The target is an amino acid racemase from Sphingobacterium: MIGIVGGVGPLAGVDIVKKIIEETDARRDQDHLPVLLSSQSNRIPDRTAYLVGEEITNPAHAIAEIAFELEKAGATVVAIPCNTAHSPRIFEVIQEELHSKGSNIKVLHMVEETAKFIKEHHSDIQVGVLSTIGTRNTGLYKNVLENFGLTCVEPNDELQQKVHQAIYDQTYGIKAYSSPVTNRAHDVLVAAIKELKAQGAQVIILGCTELPLALREKSYSGLPVIDPNRILARTLIKELDESKLIPYSD

The starting design is a 70-residue minibinder: FVFFEKTEDYYLWIRLRDDYYRITIESKKTFIYVMARVPTDASDEEFEEALDAAFEKFEAMLEKDRAKNQ

A model of the two together, with the target as the first chain:
């Protein structure tokens, strides 16, 4: 069974379940893989607040408890659709807690699985990343991409501010207006992709779970767009039953 | 887990994953980290060399960051 530690944010947990369904070769309901989503936002301390010292309780403890509950319910592989939860002082503590419980569950690393996918489909490629200020400034994608031998192309400070506002601005940002996303948020992000292309990016990672809502096409300015939640969904299918994974088409 | 160390300056995790050990070293102050992988069939000498190399890379990244911020 596939387990999802959702609620981090809540819509990202729903989104990865939707993408598991979309990436599965199924002709009827009974062909689909078993999935259990645990969406318990109230149990999980804020990840960014913990990293910056505003929250003293490590969210890793609650995430590990929920992952262990999913294991007891029959999950053999788990994903956490939250970029920030993959910072080592959170992610490695999740693994440490699960080990101490005698867990055998496999916890996928969202950022590493994305880097691995890109490496398998390309070599020596320059990878553009769109993300929040927090994700960019902690080096989450840069650290992982470079460990896989990939070059990370990130926005300069001015462009990063525009990308962050396209996500968070209360008058036009994706978090405020997501159904539908505003034309302004979309246009700002498309322009950011063009600027990253000019800096040498050859693919674009959507390093925030809200970005696919605004960037719905498979490519922009000739650059393939990589959605980490989609890659994570595909990896979950592969771990459980690779014969049900549809071919990657983009 | 094979090993965990927390110092004043960094965290070190060594975790077994499938057919390799994963070494992770993270700066407590800056979030700079390195990751390295060592096959489980590596000799003790090969493992120690990989661990030393991971620390050297980590220190180099810390030095580069300090120079950038001075």
């Amino acid at each position: 069974m596939i387990g999802i530690v959702g609620g981090v944010g809540p819509l990202a947990g729903v989104d990865i379940v939707k993408k598991i369904i979309e990436e599965t070769d199924a002709r009827r309901d009974q062909d689909h893989l078993p999935v259990l989503l645990s969406s318990q936002s109230n149990r999980i301390p804020d990840r960014t607040a913990y990293l910056v010292g505003e929250e003293i309780t490590n969210p890793a403890h609650a995430i590990a408890e929920i992952a262990f509950e999913l294991e007891k319910a029959g999950a053999t592989v788990v994903a956490i659709p939250c970029n920030t939860a993959h910072s080592p002082r959170i992610f490695e503590v999740i693994q440490e807690e699960l080990h101490s419980k005698g867990s055998n569950i496999k916890v996928l690393h969202m950022v590493e699985e994305t880097a691995k996918f890109i490496k398998e489909h390309h070599s020596d490629i320059q990878v553009g990343v769109l993300s929040t200020i927090g994700t960019r400034n902690t080096g989450l994608y840069k650290n992982v991409l470079e460990n896989f031998g990939l070059t990370c192309v990130e926005p300069n400070d001015e462009l990063q501010q525009k990308v962050h506002q396209a996500i968070y601005d209360q008058t036009y940002g994706i978090k405020a207006y997501s159904s539908p996303v505003t034309n302004r948020a979309h246009d700002v992000l498309v322009a950011a992709i063009k600027e990253l292309k000019a800096q040498g990016a050859q693919v674009i990672i959507l390093g925030c779970t809200e970005l696919p809502l605004a960037l719905r096409e498979k490519s922009y300015s000739g650059l393939p767009v990589i959605d980490p939640n989609r890659i994570l969904a595909r990896t979950l299918i592969k771990e459980l039953d690779e014969s049900k994974l549809i071919p990657y088409s983009d | 887990f094979v090993f965990f160390e927390k110092t004043e300056d960094y965290y070190l995790w060594i975790r077994l994953r499938d057919d390799y050990y994963r070494i992770t070293i993270e700066s407590k102050k800056t979030f700079i980290y390195v990751m390295a992988r060592v096959p489980t069939d590596a000799s003790d000498e090969e493992f120690e060399e990989a661990l030393d190399a991971a620390f050297e890379k980590f220190e180099a990244m810390l030095e580069k960051d300090r120079a950038k911020n001075q």

The binder lays a beta sheet across a mostly helical site. On the target, P88 and L140 offer nonpolar surface, R89 brings a positive charge, and E92, E96 and E112 supply negative ones. The binder's fourth strand runs past the target's N143 and N147. All structures and binding outcomes here come from computation, not measurement.

Q: Binder S27, on the third strand, hydrogen bonds to target R89 through its backbone. What does S27N do?

A: Predicted binding is weaker. The backbone bond survives, but binder W13, E26 and M35 lose some packing, so the cost may come from a shift across the sheet. Serine stays.

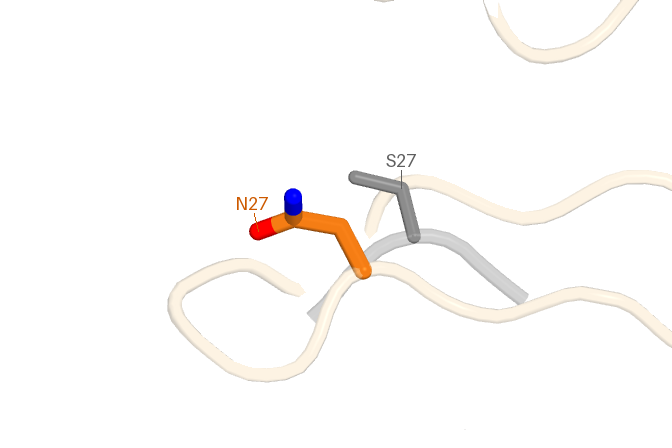
S27N, with the old side chain gray and the new one orange; target residues, blue in these close-ups, are too distant to appear here. These views use one predicted model apiece and draw its polar contacts as dashes; some don't hold up in repeat predictions, and the text doesn't count them.

Q: Binder T24, on the same strand, rests against target P88. How does T24H fare?

A: Predicted affinity falls sharply, and the binder can no longer be placed on the target with confidence. A histidine ring may be too bulky here, whereas threonine is compact and well suited to a strand.

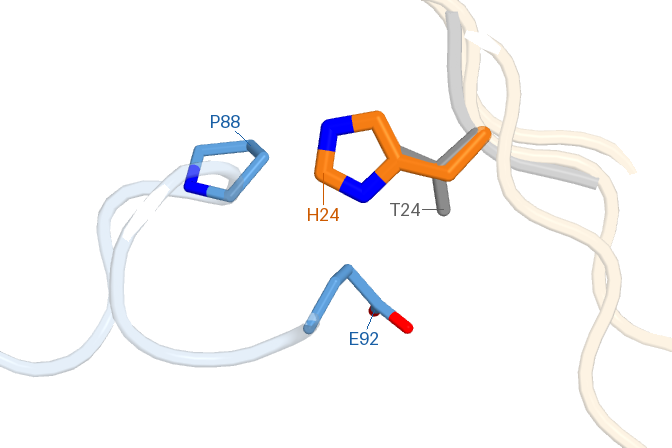
T24H laid onto the earlier design's pose, beside target P88 and E92.

Q: Binder F4, on the first strand, only grazes target E96. What happens with F4S?

A: The change is computed to be favorable and is carried forward. Serine hydrogen bonds to E96, and a hydroxyl probably suits that carboxylate better than a greasy ring does. The gain comes despite the loss of binder K28's backbone bond to target R89.

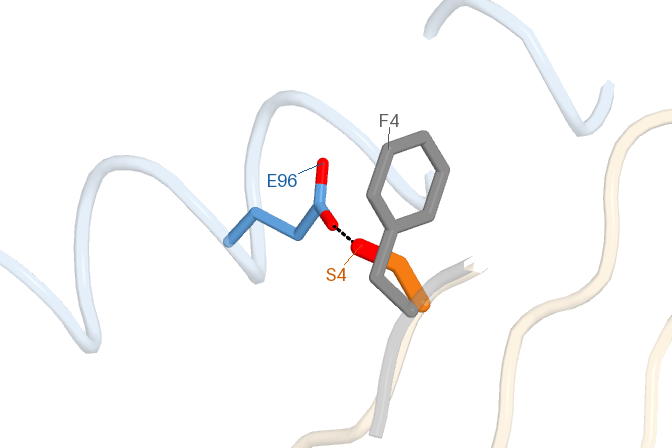
F4S beside target E96.

Q: Binder Y33, on the fourth strand, lies against target P88 and N143 and hydrogen bonds to the backbone of L140. What about Y33W?

A: Predicted affinity rises, and W33 joins the best design so far. It keeps the packing and a backbone bond to N143, adds packing against L140, and now hydrogen bonds to the backbone of target T138. The larger ring plausibly covers this patch more fully. Elsewhere, binder D18 and Y20 gain polar contacts with target K106 and E112, respectively.

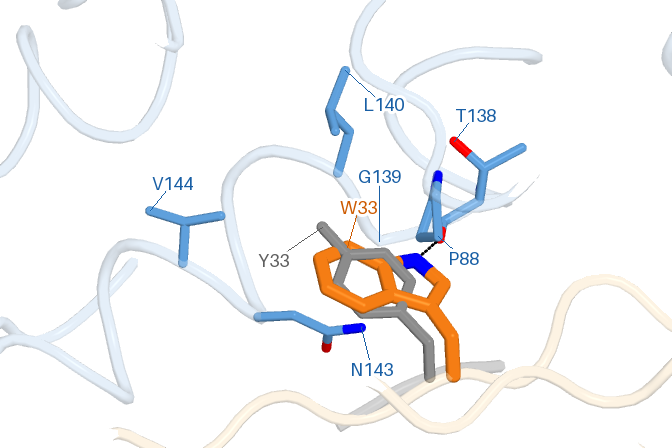
Y33W among target P88, T138, L140 and N143.

Q: On the binder's third strand, Y20 hydrogen bonds to target E112, T24 touches P88 and E92, and E26 forms a salt bridge with R89. What do Y20H, T24K and E26L do together?

A: Predicted binding is much weaker, so none is kept. K24 gains salt bridges to target E92 and E112, but H20 has no stable contact, and L26 packs without glutamate's polar bonds to R89. Those losses may outweigh the new charge pairs, though the blame cannot be assigned to one change.

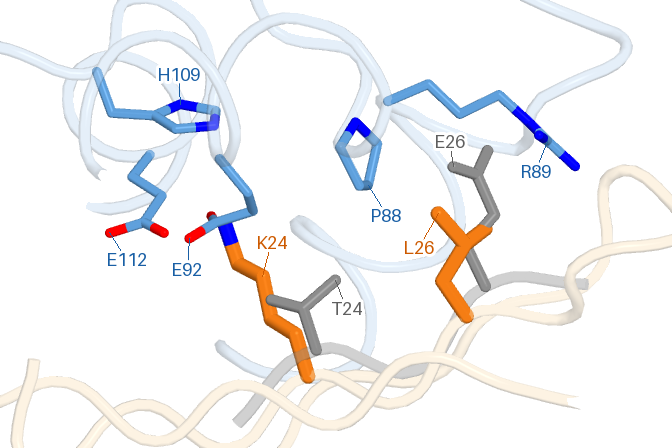
T24K and E26L with target P88, R89, E92, H109 and E112.

Q: Binder A36, on the fourth strand, makes only glancing contact with target N147. What is the effect of A36V?

A: It is computed to be unfavorable. Valine engages N147 no better, while binder D18 and Y20 lose their bonds to target K106 and E112. The added bulk may alter how the sheet sits.

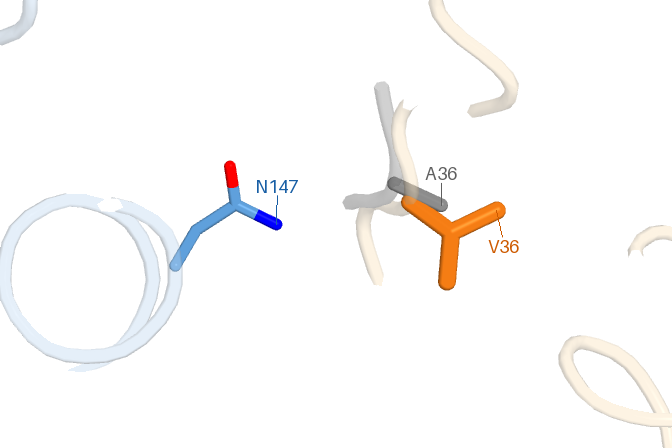
A36V beside target N147.

Q: Next door, binder R37 hydrogen bonds to the backbone and side chain of target N147 and leans on F148. What follows from R37S?

A: Predicted affinity is about the same, and R37 stays. Serine hardly reaches N147, which suggests that arginine's contacts bring little net benefit.

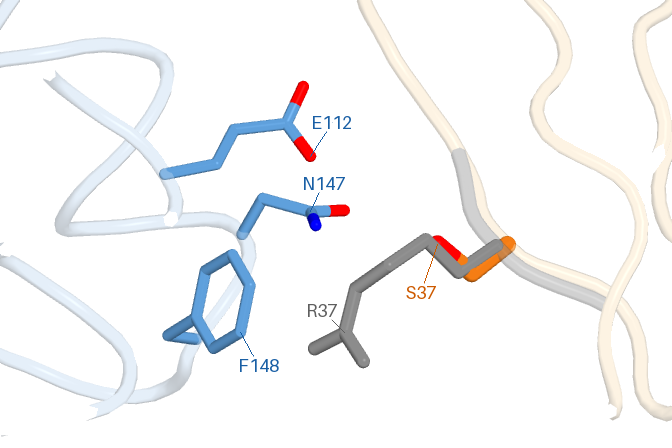
R37S with target E112, N147 and F148.

Q: Binder F31, also on the fourth strand, sits against target L51. What does F31G do?

A: Predicted binding is essentially unchanged, and F31 is retained. Glycine gives up the L51 contact, but binder Y11 and K28 pick up contacts with target R89, perhaps compensating.

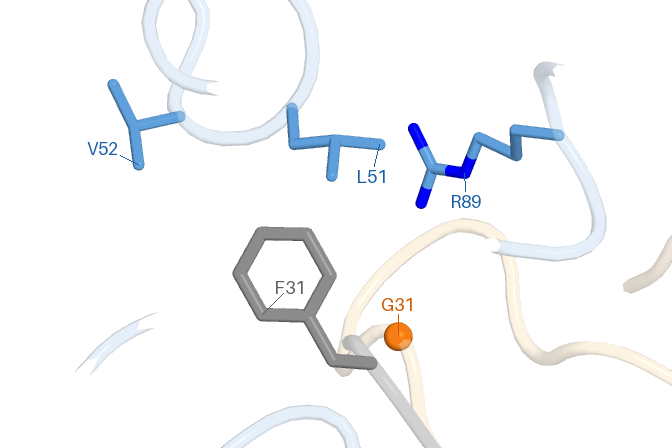
F31G with target L51, V52 and R89.

Q: Binder R37 still contacts target N147 and F148. How does R37H compare?

A: Predicted affinity falls. Histidine only brushes N147, and binder M35 loses its backbone bond to that residue. Serine gives up the same contacts without a penalty, so these losses alone do not explain the result.

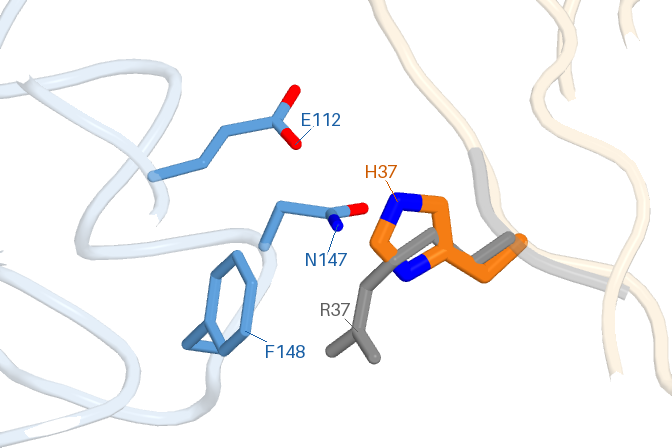
R37H with target E112, N147 and F148.

Q: Binder M35 lies across target V144 and N147, with a backbone hydrogen bond to N147. What about M35T?

A: This change is computed to be unfavorable. Threonine hydrogen bonds to N147 but loses the packing and the backbone bond, and binder R17 and D18 lose salt bridges. Methionine's long nonpolar side chain probably reaches surface that threonine cannot.

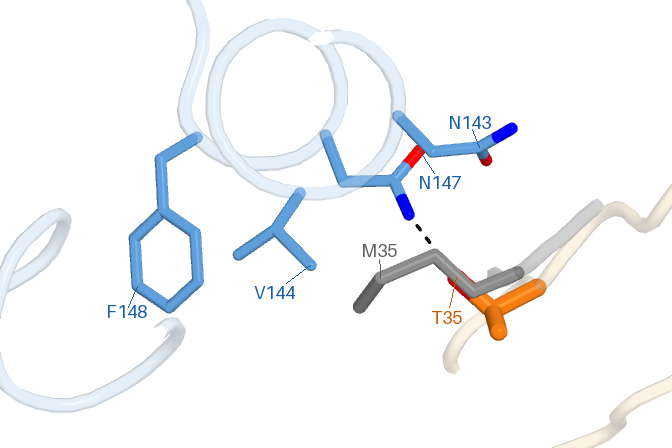
M35T among target N143, V144, N147 and F148.

Q: Binder W13, on the second strand, covers target P88, R89 and E92. What happens with W13Q?

A: Predicted binding is far weaker, with no reliable bound arrangement. The broad indole likely supports the interface by lying over the proline and the carbon stems of its charged neighbors, a job for which smaller, polar glutamine is poorly suited.

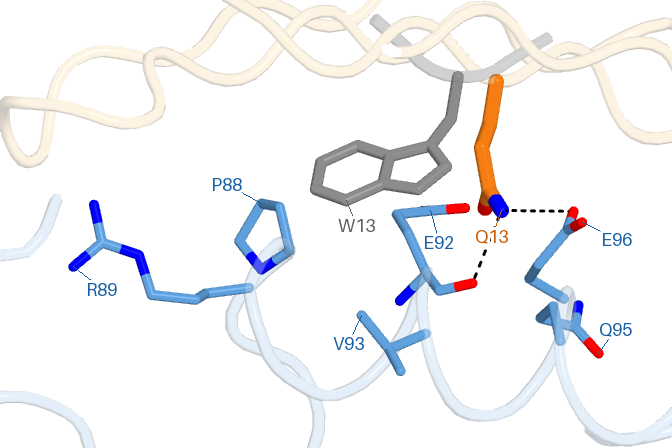
W13Q with target P88, R89, E92 and their neighbors.

Q: Binder S27 has its backbone bond to target R89, while I32 on the fourth strand and A53 in the binder's helix have no lasting target contact. What do S27H, I32Q and A53K do together?

A: Predicted binding is stronger, and all three enter the best design so far. H27 keeps the backbone bond, and Q32 and K53 still make no stable contact. Elsewhere, binder Y11 gains packing against target R89, while R15 and R17 gain polar bonds to target E92. Binder R17 also loses a salt bridge to target E113 and no longer sits close to the like charge of target K116. The benefit looks indirect and cannot be credited to any single change.

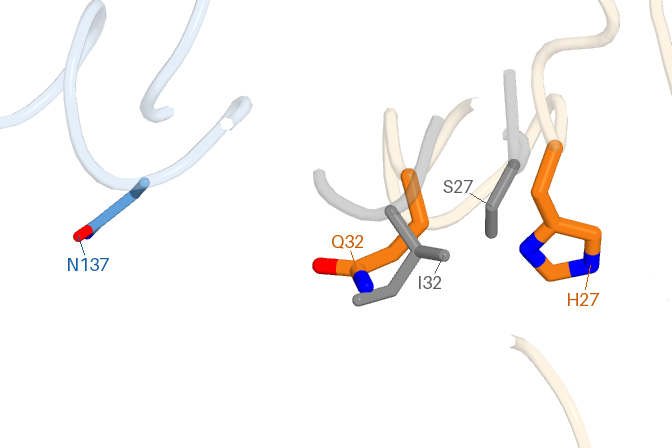
S27H and I32Q with target N137.

Q: Binder D44, in the helix, does not engage the target. Does D44E matter?

A: Predicted affinity holds about level, and D44 stays. Glutamate keeps the charge and likewise finds no partner on the target.

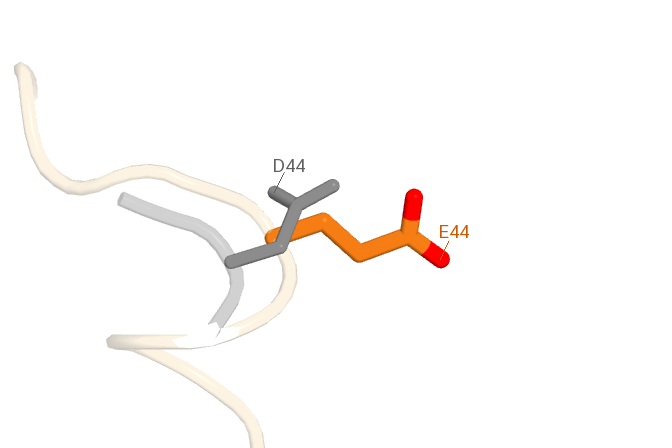
D44E, with no target residue near enough to draw.

Q: Binder W33 contacts target P88, L140 and N143 and hydrogen bonds to the backbone of T138. What does the reversal W33Y do in this background?

A: It is computed to be strongly unfavorable. Tyrosine packs against the same residues, but its hydrogen bond goes to the backbone of L140, and binder R17 loses its salt bridge to target E92. Together with the earlier Y33W trial, this suggests that the indole's shape and hydrogen bond geometry fit the patch better.

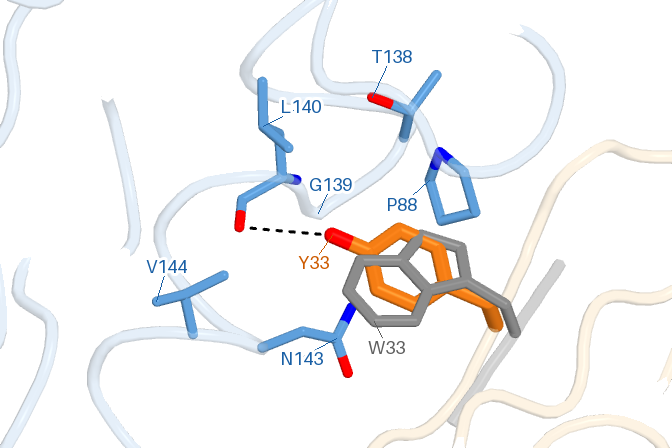
W33Y among target P88, T138, L140 and N143.

Q: Binder R22 pairs with target E112, loop residue K28 bonds to target R89 through its backbone, and F31 touches target L51 and R89. How do R22L, K28R and F31M fare together?

A: There is little difference in predicted binding, and none is adopted. R28 and M31 preserve the old contacts, while L22 gives up the salt bridge. That bridge may be dispensable because binder R17 also pairs with E112, although the changes could be offsetting one another.

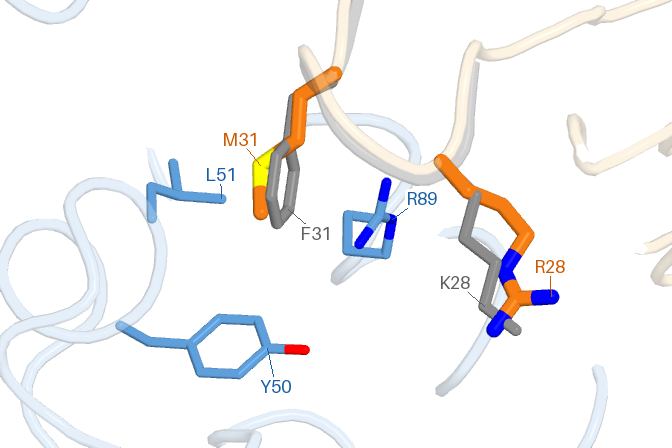
F31M and K28R with target Y50, L51 and R89.

Q: Binder E26 lies against target R89 and forms a salt bridge with it. What is the effect of E26F?

A: Predicted affinity falls. Phenylalanine packs against P88 and R89, but the salt bridge disappears, as does binder H27's backbone bond to R89. Nonpolar contact appears to be a poor substitute for a complementary charge here.

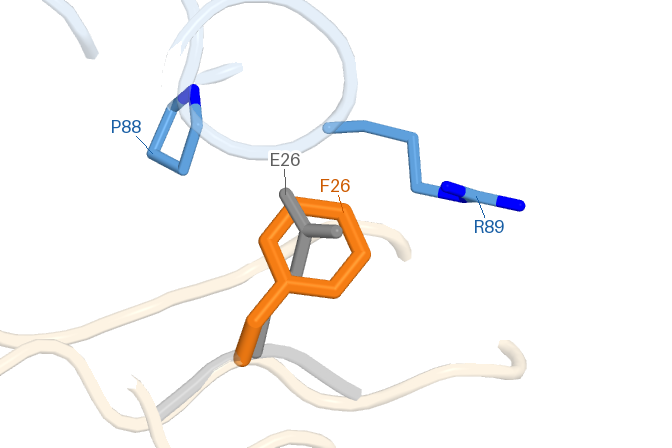
E26F beside target P88 and R89.

Q: On the binder's second strand, R15 bonds to target E92 and touches Q95, and R17 pairs with E92 and E112. Binder E26 pairs with target R89. What comes of R15P, R17K and E26Q?

A: The combination is computed to be highly unfavorable and is dropped. P15 and K17 scarcely reach the target, and Q26 contacts R89 without a salt bridge. Proline also lacks the backbone NH used in strand pairing. Lost charge pairs and a distorted sheet are both plausible causes, which this trial cannot separate.

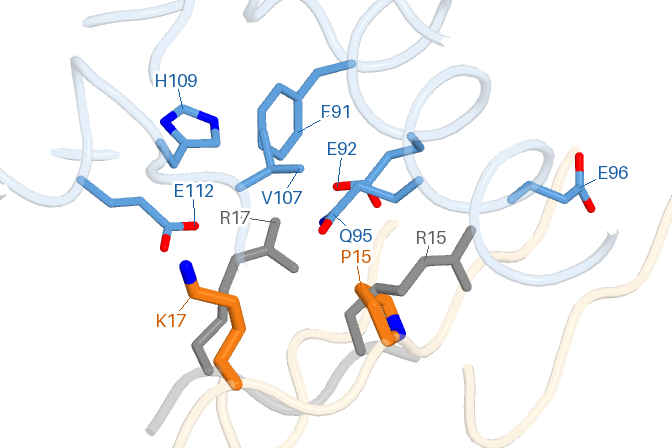
R17K and R15P with target E92, Q95, V107, E112 and their neighbors.

Q: Binder F55, in the helix, has no regular contact with the target. What does F55Y do?

A: The change is computed to be roughly neutral, and F55 stays. Tyrosine makes no stable target contact either, which probably explains the lack of effect.

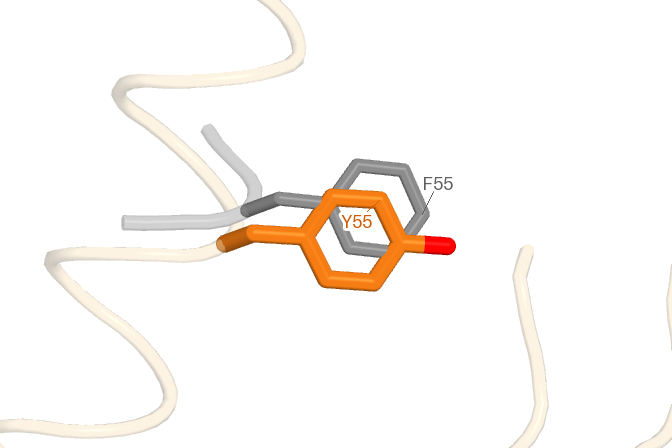
F55Y, with no target residue near enough to draw.

The best design overall carries F4S, S27H, I32Q, Y33W and A53K. Its predicted binding is far stronger than the starting design's, and its interface is modelled with confidence.

Its sequence is: FVFSEKTEDYYLWIRLRDDYYRITIEHKKTFQWVMARVPTDASDEEFEEALDKAFEKFEAMLEKDRAKNQ

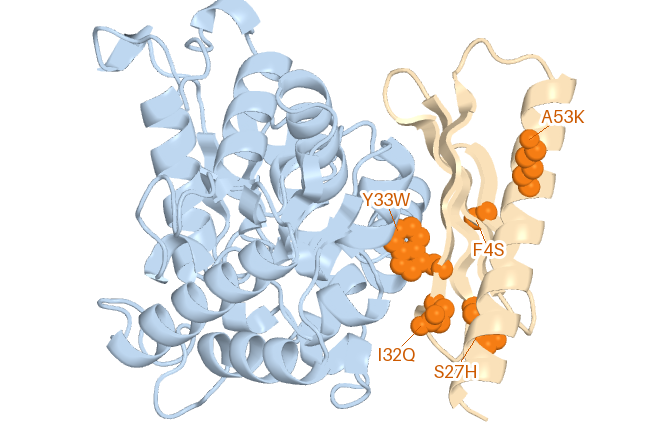
The final complex, with the target pale blue, the binder pale orange and the side chains that differ from the start as orange spheres.

For this target, the predictions favor a sheet with tryptophans at binder positions 13 and 33, both against target P88. They also favor a long nonpolar side chain at 35 for target V144 and N147, and a small hydrogen bonding one at 4 for target E96. Charges are best matched, with glutamate at binder 26 facing target R89 and arginines at 15 and 17 facing the acidic patch of E92 and E112, though the case for those arginines rests on combined changes. Binder positions 31, 44 and 55 tolerate the substitutions tried, and 37 accepts serine.

The predictions argue against histidine at binder 24 or 37, asparagine at 27, valine at 36 and probably proline within a strand. They also disfavor trading the salt bridge at 26 for nonpolar packing, and they strongly disfavor the smaller replacements tried for either tryptophan.